# Substitutions in a minibinder against a HigA family antidote protein

The target is a HigA family addiction module antidote protein from an Acidobacteriota bacterium.

Target sequence: MRPLTLSINRLALDLHVPVTRIAEIVHERRAITPDTALRLGRYFNTSPRFWLNLQGSYDLEVATDSLASTIERDVRPLRTAVDAEARS

Starting binder, 68 residues: ESLPELQALRHLLIRAMMRKKLKKRNPGMSAKVIEEKIDGVLGRIDEKLDAGKNDEIFDVIMDLVRNN

In silico complex, binder last:
Amino acid sequence: MRPLTLSINRLALDLHVPVTRIAEIVHERRAITPDTALRLGRYFNTSPRFWLNLQGSYDLEVATDSLASTIERDVRPLRTAVDAEARS
Amino acid sequence: ESLPELQALRHLLIRAMMRKKLKKRNPGMSAKVIEEKIDGVLGRIDEKLDAGKNDEIFDVIMDLVRNN
Repeated sequence: MRPLTLSINRLALDLHVPVTRIAEIVHERRAITPDTALRLGRYFNTSPRFWLNLQGSYDLEVATDSLASTIERDVRPLRTAVDAEARS
Repeated sequence: ESLPELQALRHLLIRAMMRKKLKKRNPGMSAKVIEEKIDGVLGRIDEKLDAGKNDEIFDVIMDLVRNN
């Protein structure tokens, strides 16, 4: 598919979603939603999770780079009552 | 719709998402280098998609993004 606009239009038609949704995803302005991920999974024979993981893992890595030290200091892992007793 | 056309359509989306990730992770990386790195893994992504190994594709993509 040589023309970008034609490929975006065809994909949107085949997925039964608005053209603007696909265009914004392709132009890196919009996240893939669960609804779009389900349609993409069926269309391309992938898991829907593949598409969601592409978006979610990037966001997690960015947040980790900026927030991890603060969160590790402020938030303790959930522990069983036995572990809490050992701490004291 | 032939298999090469189907691959081109899914590459459209995969490139867009990988390009976004690589640009944010590596703001000084040129567009040429970004596209070369994506091109280097698309064949492996296609093989795993065709085999239905979707979880392995995610690992390939994240390794590319993380190692740059």

The site is largely helical. Binder helix 1 lies along a hydrophobic surface that includes target L11, V26, L40, F44, W51 and L54, and forms salt bridges with target R10, E28, E61 and D65. Binder helix 3 covers a neighbouring patch around target F50, N53 and S57.

All structures and binding effects here are computed, not measured. Each mutant is built on the running best, initially the starting binder, and substituted positions always belong to the binder.

## L to V at position 6, R to K at position 25

Set against the running best, this mutant is predicted to be a roughly equivalent binder. Valine keeps leucine's contact with target F44, while lysine loses arginine's salt bridges to target E61 and D65. Those bridges may contribute little, or a new hydrogen bond from binder N54 to target S47 may compensate. Neither substitution is kept.

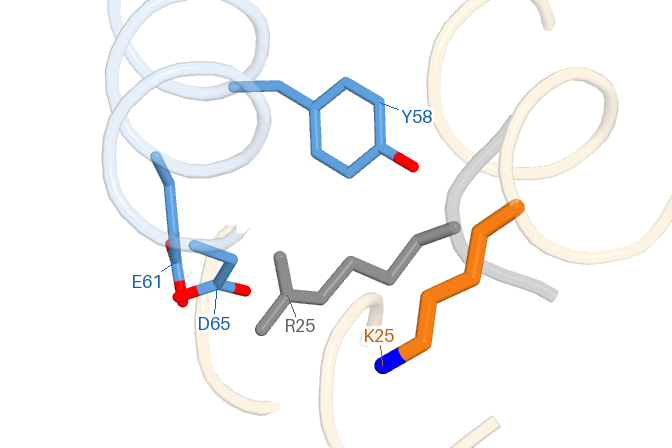
R to K at position 25, with the old side chain in gray, the new one in orange, and target Y58, E61 and D65 in blue. Each close-up shows one of several predicted models, with close polar atoms joined by dashes; some don't hold up in repeat predictions, and the text doesn't count them.

## K to H at position 23

Should this substitution be made, recognition of the target is expected to continue much as before. K23 forms a salt bridge with target E28, whereas the histidine cannot be placed reliably. Binder R19 also pairs with that glutamate, which may make the lysine dispensable. K23 stays.

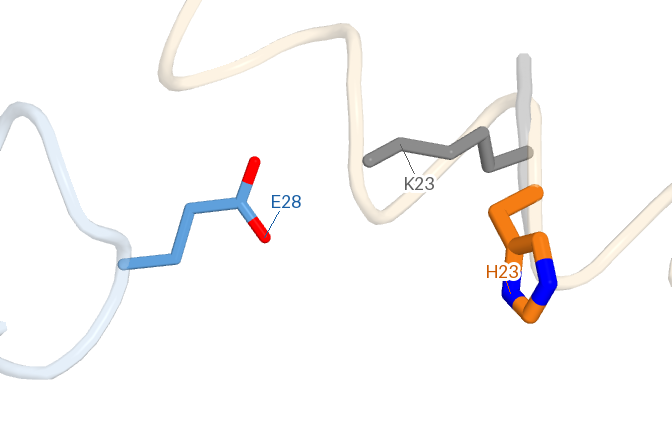
K to H at position 23, with target E28.

## L to V at position 12

Once valine is in place, the binder is predicted to bind about as before. L12 rests against target L4, S7 and V26. The valine's placement is uncertain, so contacts cannot explain why the shorter side chain is tolerated. L12 stays.

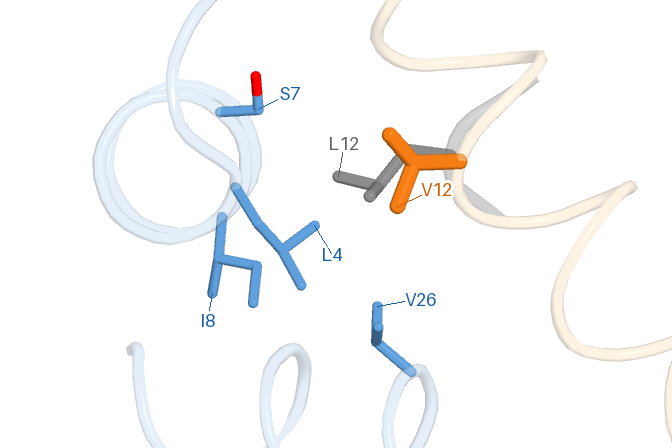
L to V at position 12, with target L4, S7, I8 and V26.

## A to H at position 16

Histidine leaves the binder's modelled hold looser than that of the running best. The methyl group of A16 sits against target V26. An imidazole ring may be too bulky there, although it has no dependable pose to confirm this. A16 stays.

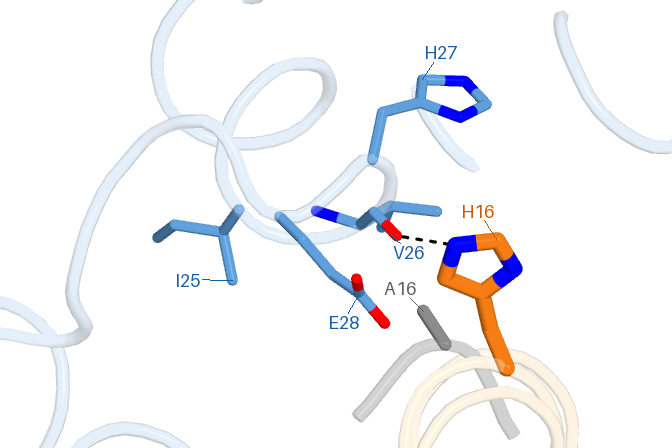
A to H at position 16, with target I25, V26, H27 and E28.

## K to M at position 21

With methionine, the binder is predicted to bind far more tightly. Both side chains lie against target L54 and Y58, but methionine does so without bringing a charge to this hydrophobic patch, a likely reason for the gain. Elsewhere, binder L13 picks up target I25, while binder R25 loses its bridge to target D65. M21 is carried forward.

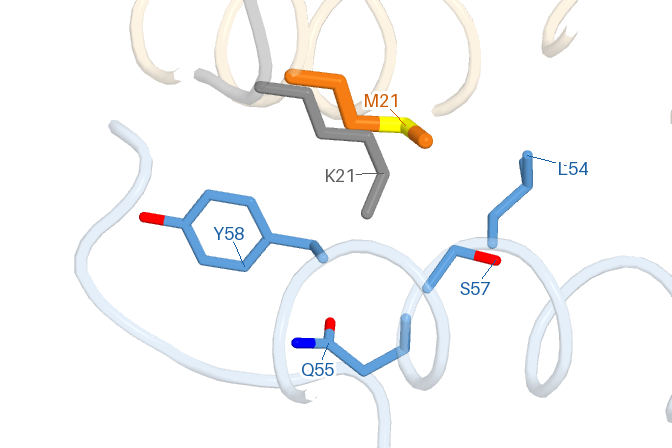
K to M at position 21, with target L54, Q55, S57 and Y58.

## K to D at position 24

Compared with the running best, this mutant is a far weaker binder by prediction. K24 stretches along target Y58, E61 and V62 and forms a salt bridge with target D65. Aspartate only grazes target Y58 and V62, and its negative charge is probably repelled by the acidic residues nearby. K24 stays.

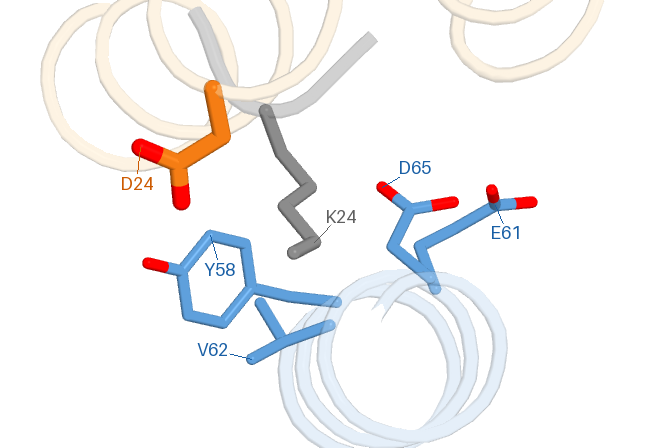
K to D at position 24, with target Y58, E61, V62 and D65.

## K to G at position 23, F to W at position 58

Should both substitutions be made, predicted recognition deteriorates sharply. Glycine gives up the salt bridge to target E28 and may destabilize helix 1. F58 meets target F50, N53 and L54, whereas the larger tryptophan meets target L54 and S57. Either change could be responsible, and neither is kept.

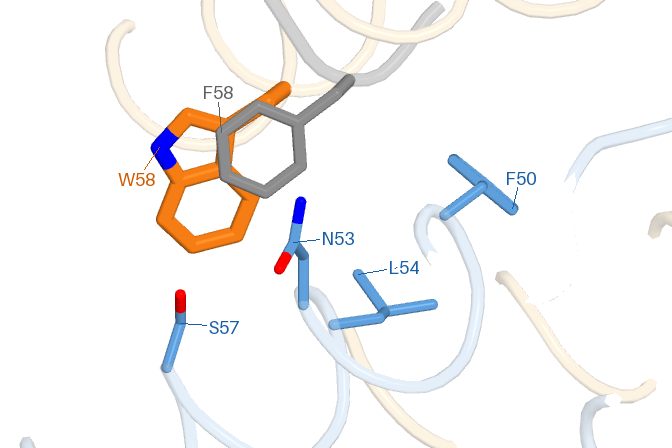
F to W at position 58, with target F50, N53, L54 and S57.

## L to V at position 13, A to G at position 16

Once both are introduced, computed binding remains about the same. L13 reaches target L11, I25, L40 and W51, and valine retains only the last two. Glycine scarcely reaches target V26. New contacts, including a hydrogen bond from binder R19 to the backbone of target V26, may offset these losses. The running best is unchanged.

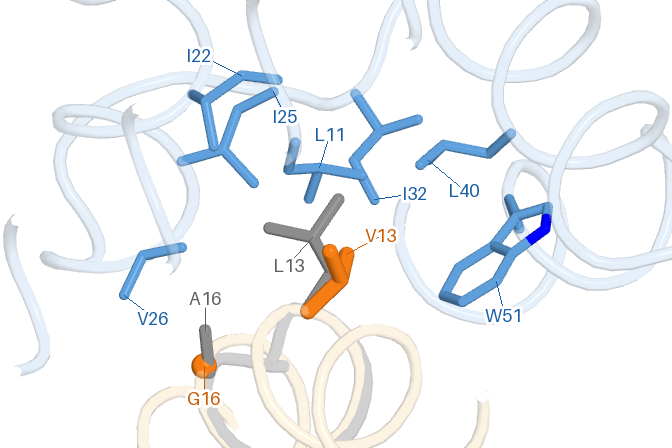
L to V at position 13 and A to G at position 16, with target residues including L11, I25, V26, L40 and W51.

## A to G at position 16

Glycine alone leaves the predicted hold looser. Removing the methyl group removes most of the contact with target V26, and binder L13 loses target I25. Since the same glycine is tolerated alongside binder V13, its cost seems to depend on the residue one helical turn away. A16 stays.

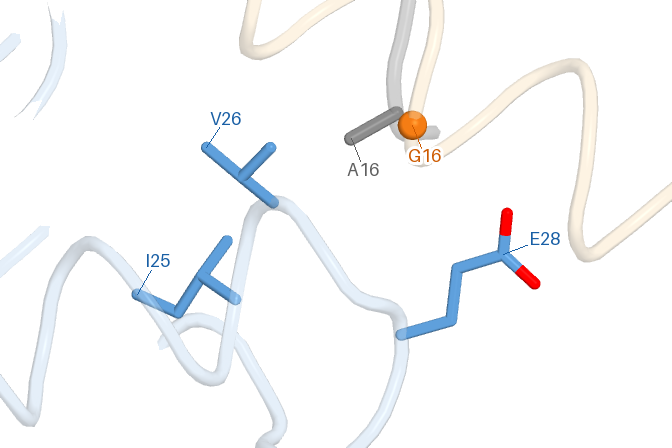
A to G at position 16, with target I25, V26 and E28.

## M to T at position 21, F to Y at position 58

With this pair, the modelled binder appears to bind less tightly. The short, polar threonine only brushes target L54 and Y58, which methionine covers. Tyrosine keeps target N53 but loses target F50 and L54. Hydrophobic packing thins at both positions, so neither can be singled out. The pair is dropped.

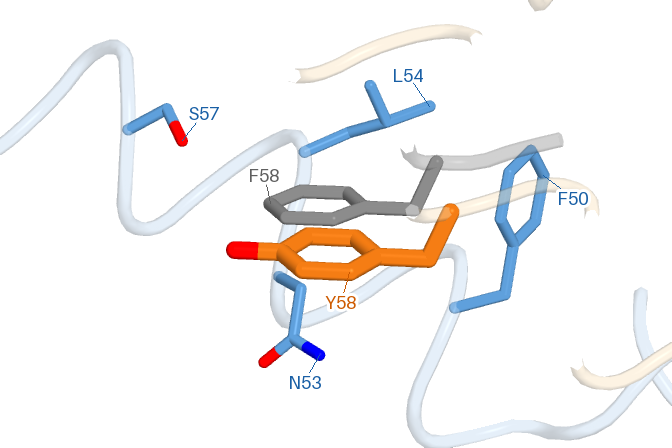
F to Y at position 58, with target F50, N53, L54 and S57.

## L to V at position 12, F to L at position 58

Set against the running best, this mutant is predicted to be a weaker binder. V12 trades target S7 and I8 for target L11, and L58 loses phenylalanine's contact with target F50. Valine alone is neutral in the starting binder, which points tentatively to the lost aromatic contact. Neither substitution is kept.

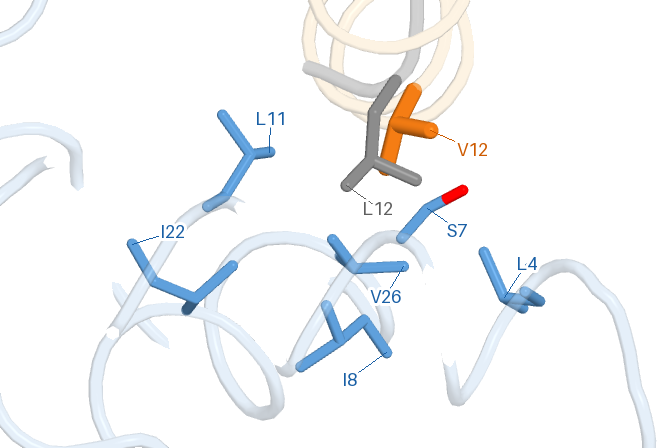
L to V at position 12, with target residues including L4, S7, I8, L11 and V26.

## L to I at position 13

Should isoleucine be introduced, recognition is expected to improve. It touches the same target residues as leucine, L11, I25, L40 and W51, so the partners alone do not explain the gain. Branching nearer the backbone may fit this hydrophobic surface better, and binder L6 and L9 regain target F44 and Y43, respectively. I13 joins M21 in the running best.

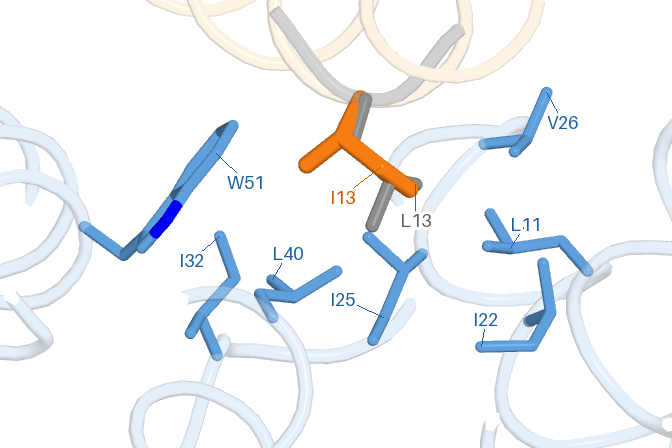
L to I at position 13, with target residues including L11, I25, L40 and W51.

## R to Y at position 25

Once tyrosine is in place, predicted binding is essentially unchanged. It still lies against target E61, but exchanges the salt bridge for a hydrogen bond to the backbone of target S57, apparently an even trade. R25 stays.

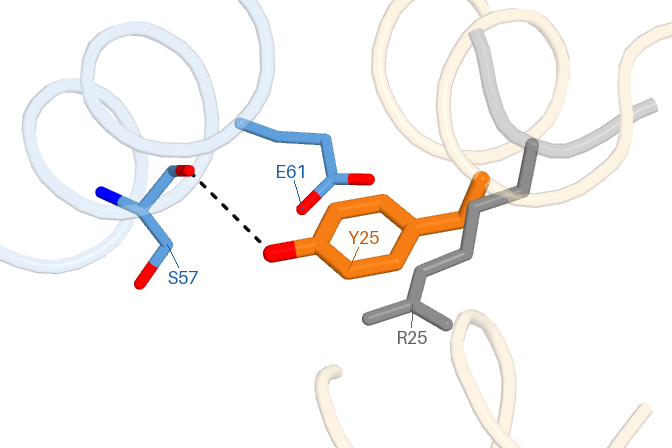
R to Y at position 25, with target S57 and E61.

## A to K at position 16

Lysine leaves the computed hold far looser than that of the running best. It still touches target V26, but the contacts of binder L6 and L9 rearrange. A long, charged side chain in a space suited to a methyl group may disturb how helix 1 sits. A16 stays.

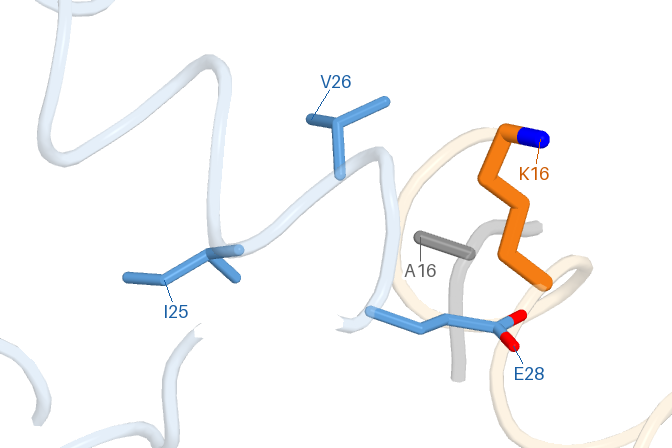
A to K at position 16, with target I25, V26 and E28.

## K to T at position 20

With threonine, the binder is predicted to bind far less tightly. T20 keeps lysine's contacts with target E28 and Y58 and even adds a hydrogen bond to the glutamate. However, binder R19 and K23 both lose their salt bridges to target E28, which plausibly outweighs the new bond. K20 stays.

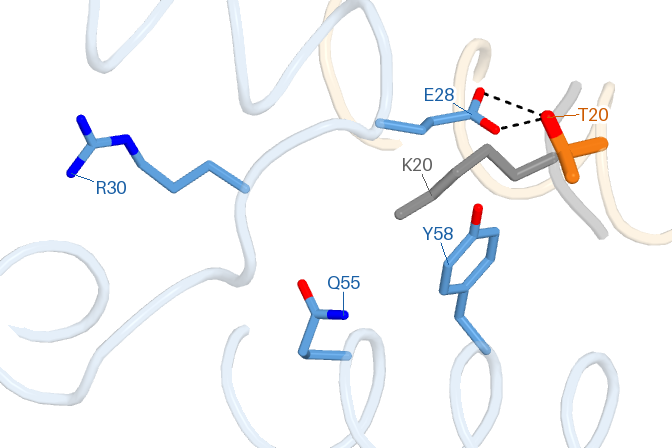
K to T at position 20, with target E28, R30, Q55 and Y58.

## E to M at position 1, I to A at position 57

Against the running best, this mutant is predicted to be a far stronger binder. Position 1 exchanges a salt bridge with target R10 for packing against target Y43. Alanine gives up most of isoleucine's contact with target F50, while binder I14 gains that ring and binder R10 reaches target W51. The new methionine contact may help, or the smaller alanine may let the helices settle; their effects cannot be separated. Both are carried forward.

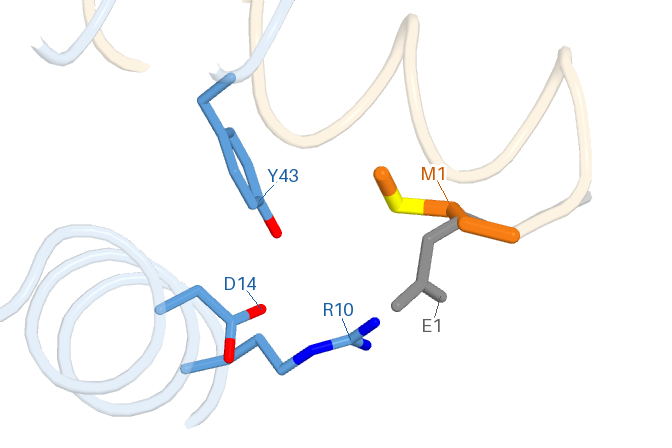
E to M at position 1, with target R10, D14 and Y43.

## K to N at position 23

Should asparagine be introduced, modelled recognition continues largely unaltered. The salt bridge to target E28 dwindles to a marginal contact, again suggesting that this lysine adds little. K23 stays.

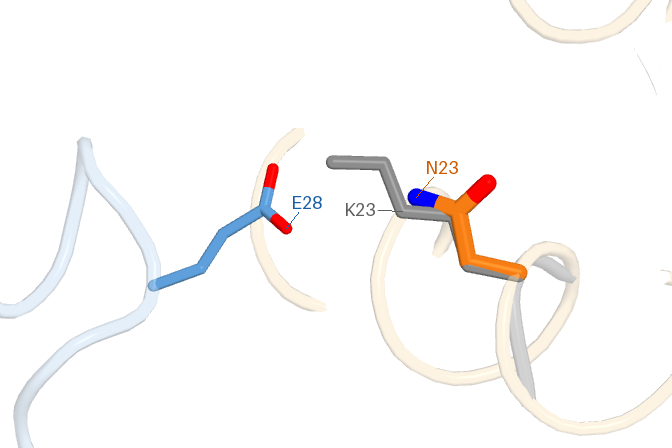
K to N at position 23, with target E28.

## K to H at position 23, F to Q at position 58

Once both are in place, the binder is expected to bind about as before. Histidine makes no lasting contact with the target. Glutamine loses target L54 but stays against target F50 and N53, and a new hydrogen bond to the latter may compensate for the missing ring. Neither substitution is kept.

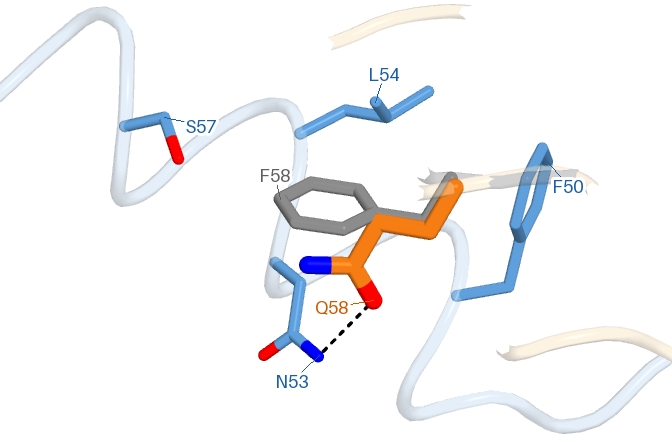
F to Q at position 58, with target F50, N53, L54 and S57.

## The resulting design

The best design overall carries E to M at position 1, L to I at position 13, K to M at position 21 and I to A at position 57. It is predicted to bind far better than the start, and its interface is modelled with confidence.

Final sequence: MSLPELQALRHLIIRAMMRKMLKKRNPGMSAKVIEEKIDGVLGRIDEKLDAGKNDEAFDVIMDLVRNN

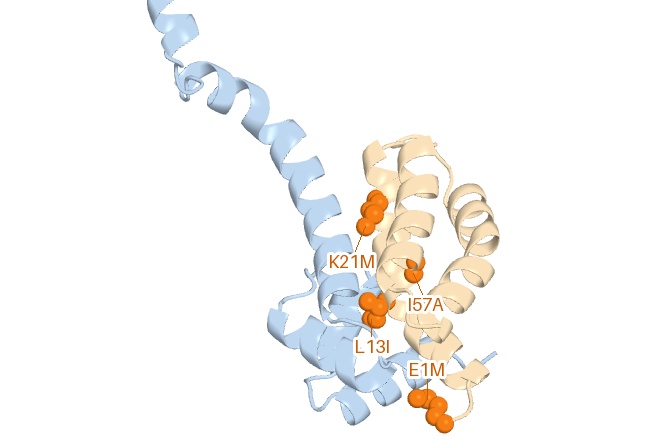
The whole final complex, with the target in pale blue, the binder in pale orange and the side chains that differ from the start as orange spheres.

## What this target wants from a binder

The predictions favor a hydrophobic face on helix 1, with isoleucine at position 13 against target L11, I25, L40 and W51, and methionine at position 21 against target L54 and Y58. At position 16 they favor alanine over histidine, lysine or, on its own, glycine. Methionine at position 1 and alanine at position 57 are favored as a pair.

They also favor lysine at positions 20 and 24, near target E28 and D65. Threonine at the first and aspartate at the second are substitutions to avoid, whereas positions 23 and 25 are more forgiving.

On helix 3, position 58 appears best served by a side chain that keeps contact with target F50, as phenylalanine and glutamine do. Mutants carrying tryptophan, tyrosine or leucine there lose that contact and are predicted to bind more weakly, although each includes a second substitution.